A flat β-sheet is an awkward thing to grip. On ribosome hibernation promoting factor, the site in question is a sheet flanked by helices, where greasy side chains lie among acids and bases. A binder has to cover the former without stranding the latter. Here the binder is a nanobody, changed one mutant at a time, and each mutant is compared with the parent sequence, meaning the best design so far. All structures and effects described are computed predictions, with nothing measured at the bench.

The target: MQITIRGHHLSITPAIEENIRDRFTQMTKHIDQVNSMQVKLSKDHQLDKRSKKGSANHIAEAIVRLPGIELFAQASADDMYNAITKLTDKLKRQLDKHRKMQLDYQPMEILAT

The starting nanobody: QVQLQESGGGLVQAGGSLRLSCAASGSVSSIAAMGWYRQAPGKQREFVAISLSLMPDYAGSVKGRFTISRDNAKNTVYLQMNSLEPEDTAVYYCNVRQGDDDYWGQGTQVTVSA

Folding the sequences together gives this model.
Amino acid sequence: MQITIRGHHLSITPAIEENIRDRFTQMTKHIDQVNSMQVKLSKDHQLDKRSKKGSANHIAEAIVRLPGIELFAQASADDMYNAITKLTDKLKRQLDKHRKMQLDYQPMEILAT
Amino acid sequence: QVQLQESGGGLVQAGGSLRLSCAASGSVSSIAAMGWYRQAPGKQREFVAISLSLMPDYAGSVKGRFTISRDNAKNTVYLQMNSLEPEDTAVYYCNVRQGDDDYWGQGTQVTVSA
């Protein structure tokens, strides 16, 4: 399984890298085929509409590629480890929903308006 | 709430170009995912492109021909469509995802004639 981790104007520490690899491995341990996972981390440059306060200025984004589908998520927090946790929680929900839909065969309902 | 307005669709000959725009109004986060899906008659809605705040991604069938870009100051996402093919004929829908919310525009028709 290949996980690509990049910083956008940010150095990735070994501790952050290990945290991402551990969480993503646990998130996907029951999934037979994950083609690739890409994770990008950033700080500060993603808050163009935010004012000043101690805001959620750590951003984590990911693309998880499965056969025939791409899953996307992003999360922000006041701390990079919390941002990564929120990110994996969002991806886990999408992964669980994807598995359920394949078992039940119901078209995903996309909300209009 | 977020309201989306697509524009820029129309009729174009194969090989031509169009640029779609989607202006979002309301409470749009700067880290919202903004993108495009399309639906041809009798087919399922399919993914075209998405602009996350840090990275774009594309469906394989449009990679290299379509480019997504975003203007956060205007809360607007653009889809530059080059080298259009008749198979690109569809209604193109703007999509914004923020938190658990998923917003869709009403769509703009793109028709590519041979």

Residues are numbered sequentially along each chain, without an antibody numbering scheme, and replacements are always in the nanobody.

The first mutant pairs S53K in CDR2 with R97Q in CDR3. Ser53 hydrogen-bonds to the target's Glu61, while Arg97 only grazes its Phe72. The pair is predicted to boost binding greatly and becomes the parent sequence. In a shifted pose, Lys53 forms a salt bridge with the target's Asp44 and lies against Ile59, and Gln97 hydrogen-bonds to Gln74 and the Phe72 backbone. Both positions find new partners, so either could be responsible.

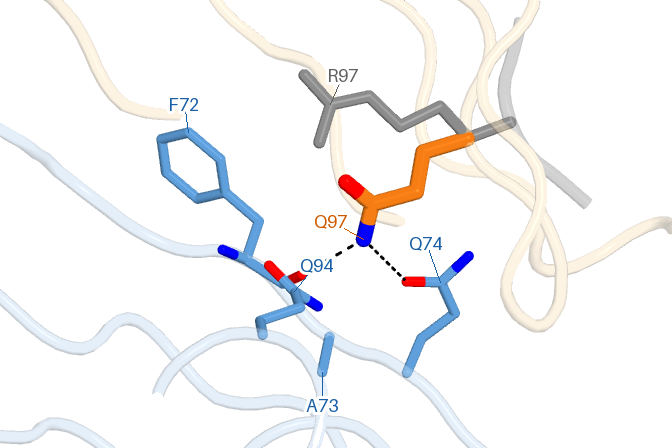
R97Q near the target's Phe72, Ala73 and Gln74, with the old side chain gray, the new one orange and target residues blue. Each close-up shows one of several predicted models, with close polar atoms joined by dashes; only those that persist from model to model count as bonds in the text.

Next come L52G, K53Y and D57F, all in CDR2. Leu52 rests on the target's Glu61, Ile63 and Phe72, and Lys53 holds Asp44. Asp57 pairs with the target's Arg65 but also sits near its acidic Glu70. The result is a large predicted gain, and all three carry forward. The pose moves again: Tyr53 hydrogen-bonds to the target's Asp44 and packs against Ile59, while Phe57 covers Ile63 and Phe72. Plausibly, glycine makes room and phenylalanine suits this greasy patch better than an acid does.

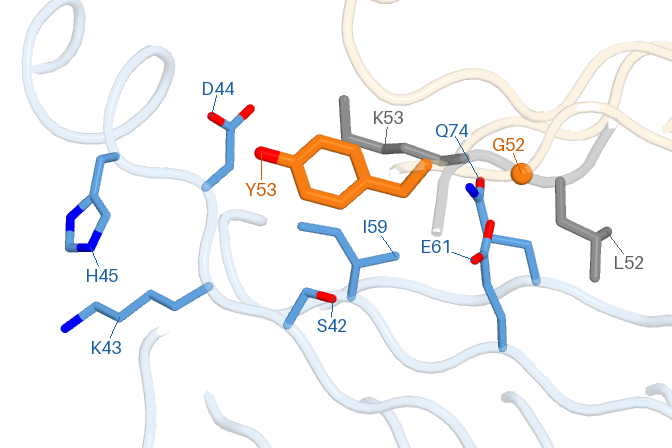
K53Y and L52G, with the target's Ser42, Asp44, Ile59 and Glu61.

P56T replaces a CDR2 proline that has no lasting contact with the target. It is predicted to boost binding and joins the parent sequence. Thr56 makes no lasting contact either, but nearby Leu54 regains a backbone hydrogen bond to the target's Lys40 and packs against Lys40 and Leu41. Removing proline's constraint may let the loop settle.

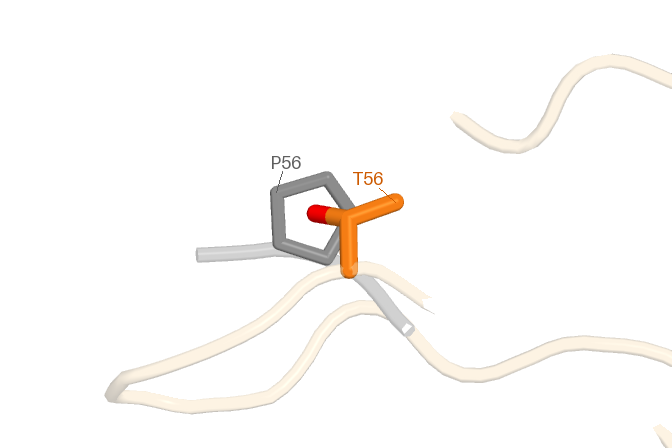
P56T, with no target residue close enough to draw.

S30V, L54K and M55V are tried together. Ser30 brushes the target's Leu47, Leu54 nestles among its His8, Lys40, Leu41, Ser42, Ile59 and Glu61, and Met55 stretches from Lys40 to Phe72. Predicted binding is essentially unchanged, so the parent sequence stays. Lys54 and Val55 touch less of the sheet, but the nanobody's Tyr53 and Phe57 pick up contacts, which may compensate.

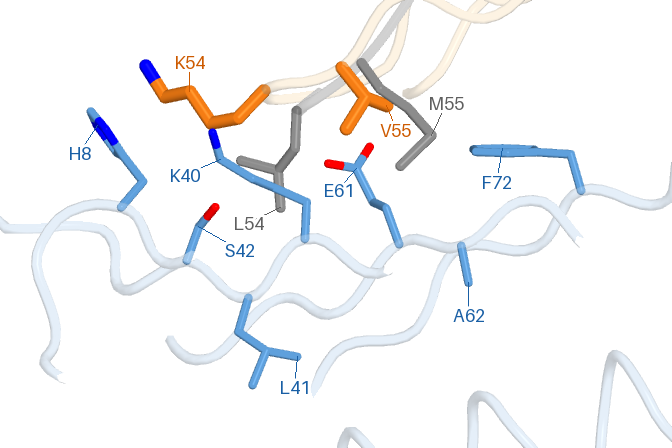
L54K and M55V, with the target's His8, Lys40, Glu61 and Phe72.

D101G removes a CDR3 acid that has no steady partner on the target. The prediction hardly moves, and the replacement is not kept. Glycine finds no partner either, suggesting that this side chain matters little.

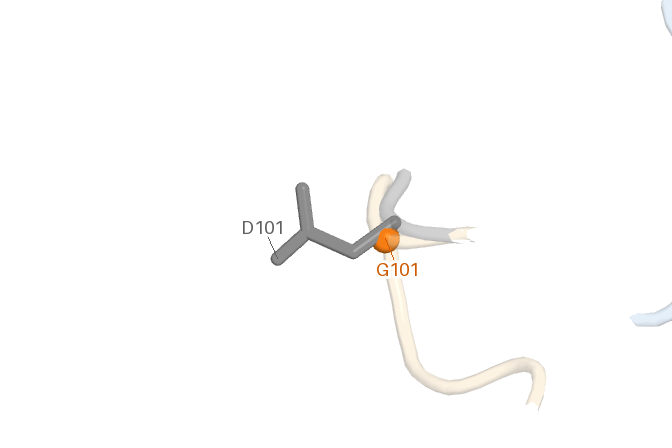
D101G, with no target residue within drawing range.

Another mutant combines Y53D and Y58W. Tyr53 links the target's Asp44 and Ile59, whereas Tyr58 has no stable contact. Together they are predicted to diminish binding sharply. The pose shifts, and new hydrogen bonds from Asp53 to the target's Gln74 and from the Trp58 backbone to Arg65 accompany the loss of the tyrosine's side-chain contacts. An acid near the target's Asp44 and Glu61 is a likely liability.

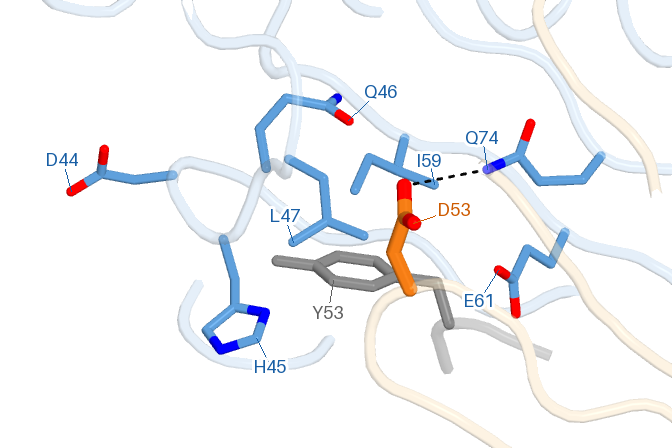
Y53D, with the target's Asp44, Ile59, Glu61 and Gln74.

I31L, Q97V and D100R reach into CDR1 and CDR3. Ile31 touches the target's Ile59, Gln97 packs on Phe72 and bonds to the Gln74 backbone, and Asp100 forms a salt bridge with Lys86. This mutant brings a predicted loss. Leu31 keeps its predecessor's contacts, but valine has no side-chain group for hydrogen bonding, and arginine brings positive charge toward the target's Lys86 and Lys90. The two CDR3 replacements are therefore the likelier causes.

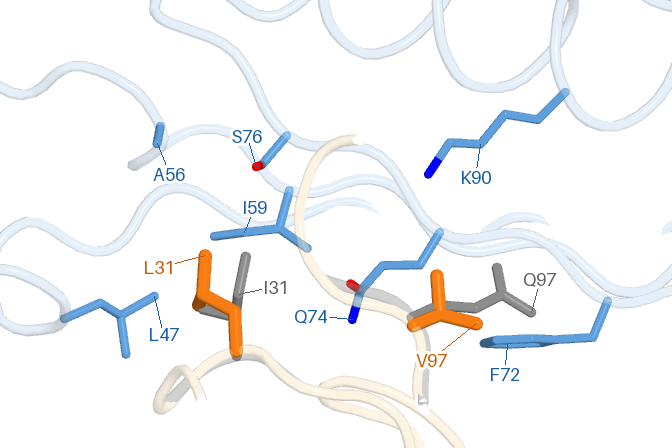
I31L and Q97V, with the target's Leu47, Ile59, Phe72 and Gln74.

I31V arrives with Y58H. Besides touching the target's Ile59, Ile31 makes a backbone hydrogen bond to Gln74, while Tyr58 holds nothing. No real change in binding is predicted, and neither is adopted. Val31 preserves both interactions and His58 stays unengaged, so position 31 seems to accept a smaller aliphatic group.

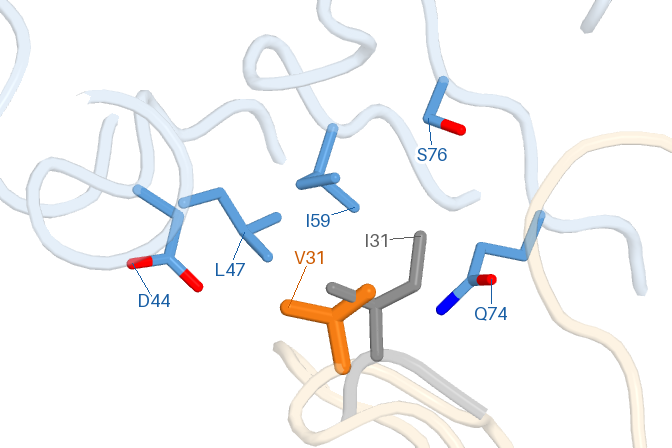
I31V, with the target's Leu47, Ile59 and Gln74.

L54F alters only the leucine lodged between the target's His8, Lys40 and Glu61. A large predicted loss follows. Phe54 touches the same residues, but its backbone hydrogen bonds to the target's Lys40 and Glu61 disappear. The rigid ring probably holds the loop away from the sheet.

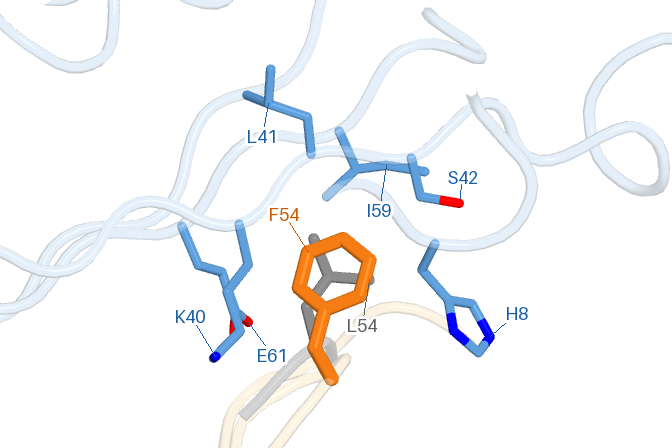
L54F, with the target's His8, Lys40, Ser42 and Glu61.

L54H puts a smaller, polar ring in place of that same well-surrounded leucine. It too is predicted to diminish binding greatly. His54 hydrogen-bonds to the target's His8 but gives up the other packing and both backbone bonds. Ring shape may be the shared problem, since flexible lysine is tolerated in the earlier combination.

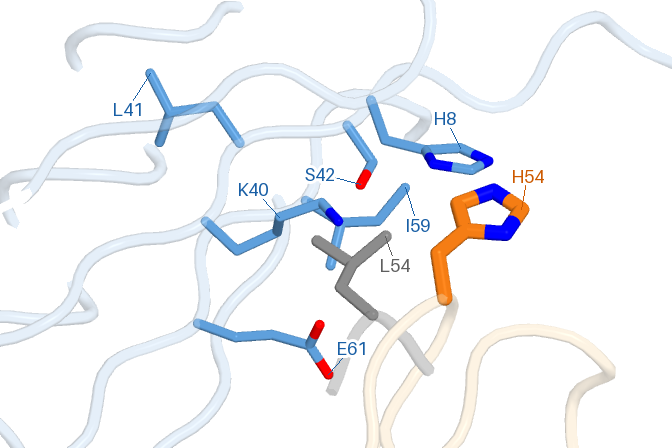
L54H, with the target's His8, Lys40, Ser42 and Glu61.

I50F enlarges a side chain that leans on the target's Phe72. The predicted loss is large. Phe50 still touches Phe72, while the nanobody's Met55 no longer does. Crowding is possible, but the contacts alone do not explain so big an effect.

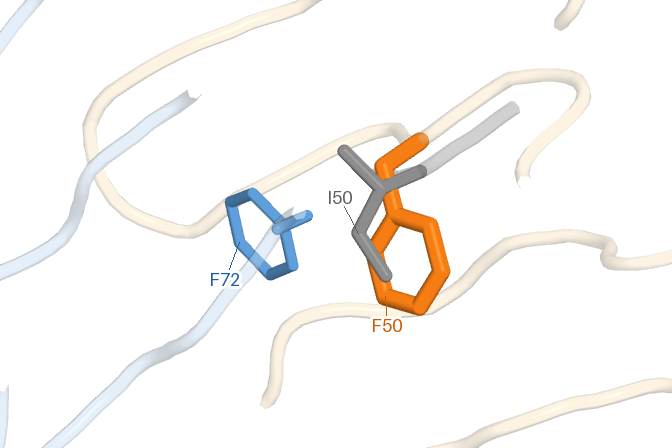
I50F beside the target's Phe72.

Y53H, M55W and D100E form the next mutant. Tyr53 bonds to the target's Asp44, Met55 spans Lys40, Ile63 and Phe72, and Asp100 pairs with Lys86. The trio is predicted to diminish binding. His53 misses the target's Asp44, and Glu100 loses the salt bridge despite keeping the charge. Trp55 swings toward the target's His8 and Leu41, apparently displacing the nanobody's Leu54. Any of these could contribute.

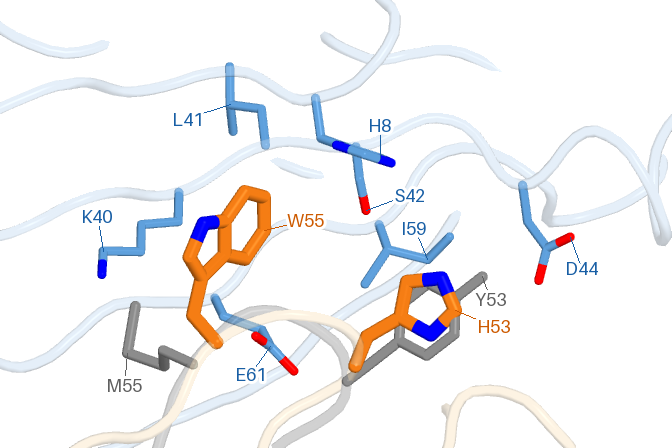
M55W and Y53H, with the target's His8, Lys40, Asp44 and Glu61.

Y53S and Q97M change two hydrogen-bonding side chains, whose partners on the target are Asp44 and the Gln74 backbone. Here the predicted loss is steep. Ser53 retains only a backbone bond to the target's Glu61, and Met97 packs on Phe72 without bonding to Gln74. This mutant cannot tell us which matters more.

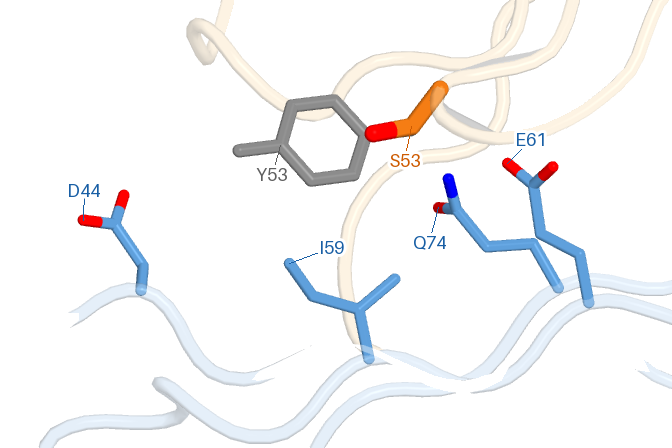
Y53S, with the target's Asp44, Ile59, Glu61 and Gln74.

A32P is then paired with L54R. Ala32 just skims the target's Gln74, and Leu54 fills its niche by Lys40 and Glu61. Binding is predicted to diminish markedly. Arg54 bonds to the target's His8 but covers less of the sheet, and the nanobody's Gln97 loses hold of Phe72 and Gln74. Since lysine also covers less without an overall cost, arginine's bulkier tip or proline's backbone constraint may be at work.

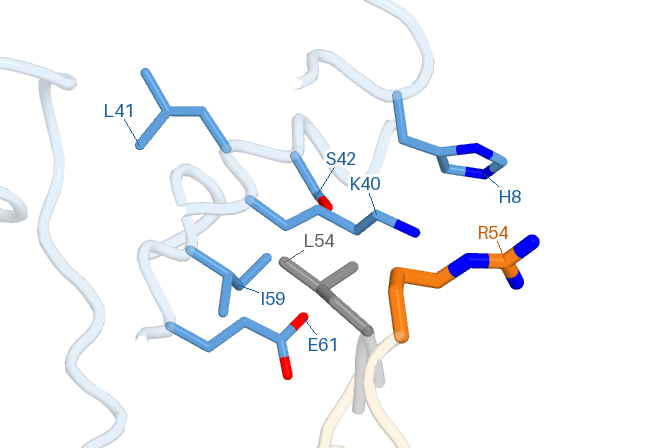
L54R, with the target's His8, Lys40, Leu41 and Glu61.

D101F gives the unpartnered Asp101 an aromatic ring. Predicted binding stays about level, and the parent sequence stands. Like glycine, phenylalanine makes no steady contact here, so the position probably lies outside the interface.

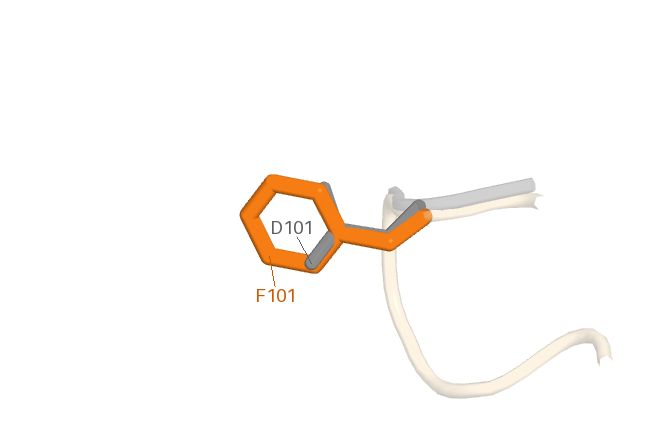
D101F, with no target residue near enough to show.

G52F, M55F and Q97R come as a set. Gly52 scarcely meets the target's Glu61, Met55 lies across Ile63 and Phe72, and Gln97 bonds to the Gln74 backbone. They bring a heavy predicted loss. In the shifted pose, Phe52 presses on the target's Glu61 and Phe72, Phe55 moves toward Gln38, and Arg97 loses the hydrogen bond. Two added rings may be more than this space can hold.

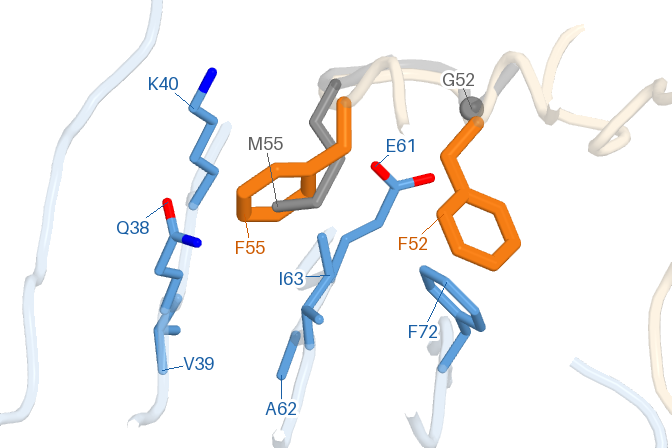
M55F and G52F, with the target's Gln38, Lys40, Glu61 and Phe72.

Y53S is also tried alone, removing the ring that reaches the target's Asp44 and Ile59. It is predicted to diminish binding strongly. Ser53 keeps the backbone bond to the target's Glu61 but seems too short for either side-chain contact. This replacement could by itself account for the earlier loss alongside Q97M.

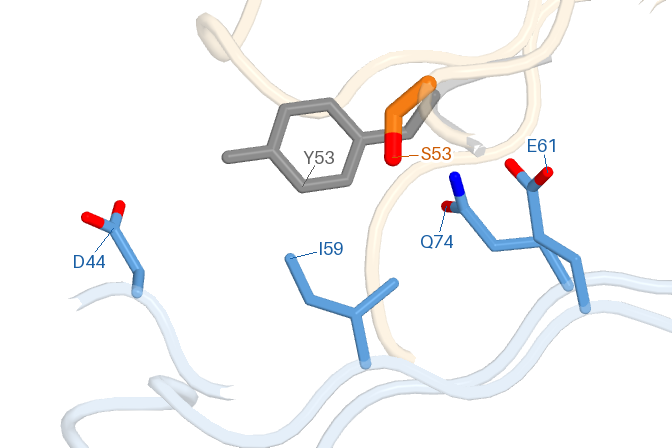
Y53S alone, with the target's Asp44, Ile59 and Glu61.

The best design overall carries L52G, S53Y, P56T, D57F and R97Q. It represents a large predicted gain over the start, and its interface is modelled with confidence.

Its sequence: QVQLQESGGGLVQAGGSLRLSCAASGSVSSIAAMGWYRQAPGKQREFVAISGYLMTFYAGSVKGRFTISRDNAKNTVYLQMNSLEPEDTAVYYCNVQQGDDDYWGQGTQVTVSA

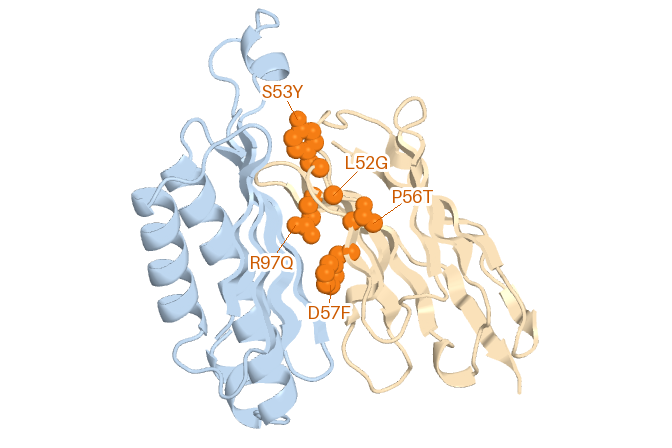
The final complex, with the target pale blue, the nanobody pale orange and side chains that differ from the start as orange spheres.

The predictions favor a CDR2 that lies close against the sheet, with backbone hydrogen bonds to the target's Lys40 and Glu61. The clearest preferences in the nanobody are tyrosine at 53, reaching the target's Asp44 and Ile59, leucine at 54, isoleucine at 50 against the target's Phe72, and threonine over proline at 56. Combined replacements also support glycine at 52, a flexible methionine at 55, phenylalanine at 57 over the target's Ile63, glutamine at 97 for its Gln74 backbone, and aspartate at 100 for its Lys86.

The predictions disfavor rings at nanobody positions 50 and 54 and serine at 53. Less certainly, they argue against rings at 52 and 55, an acid at 53 and a positive charge at 100. Position 101 appears free to vary, and 31 accepts valine.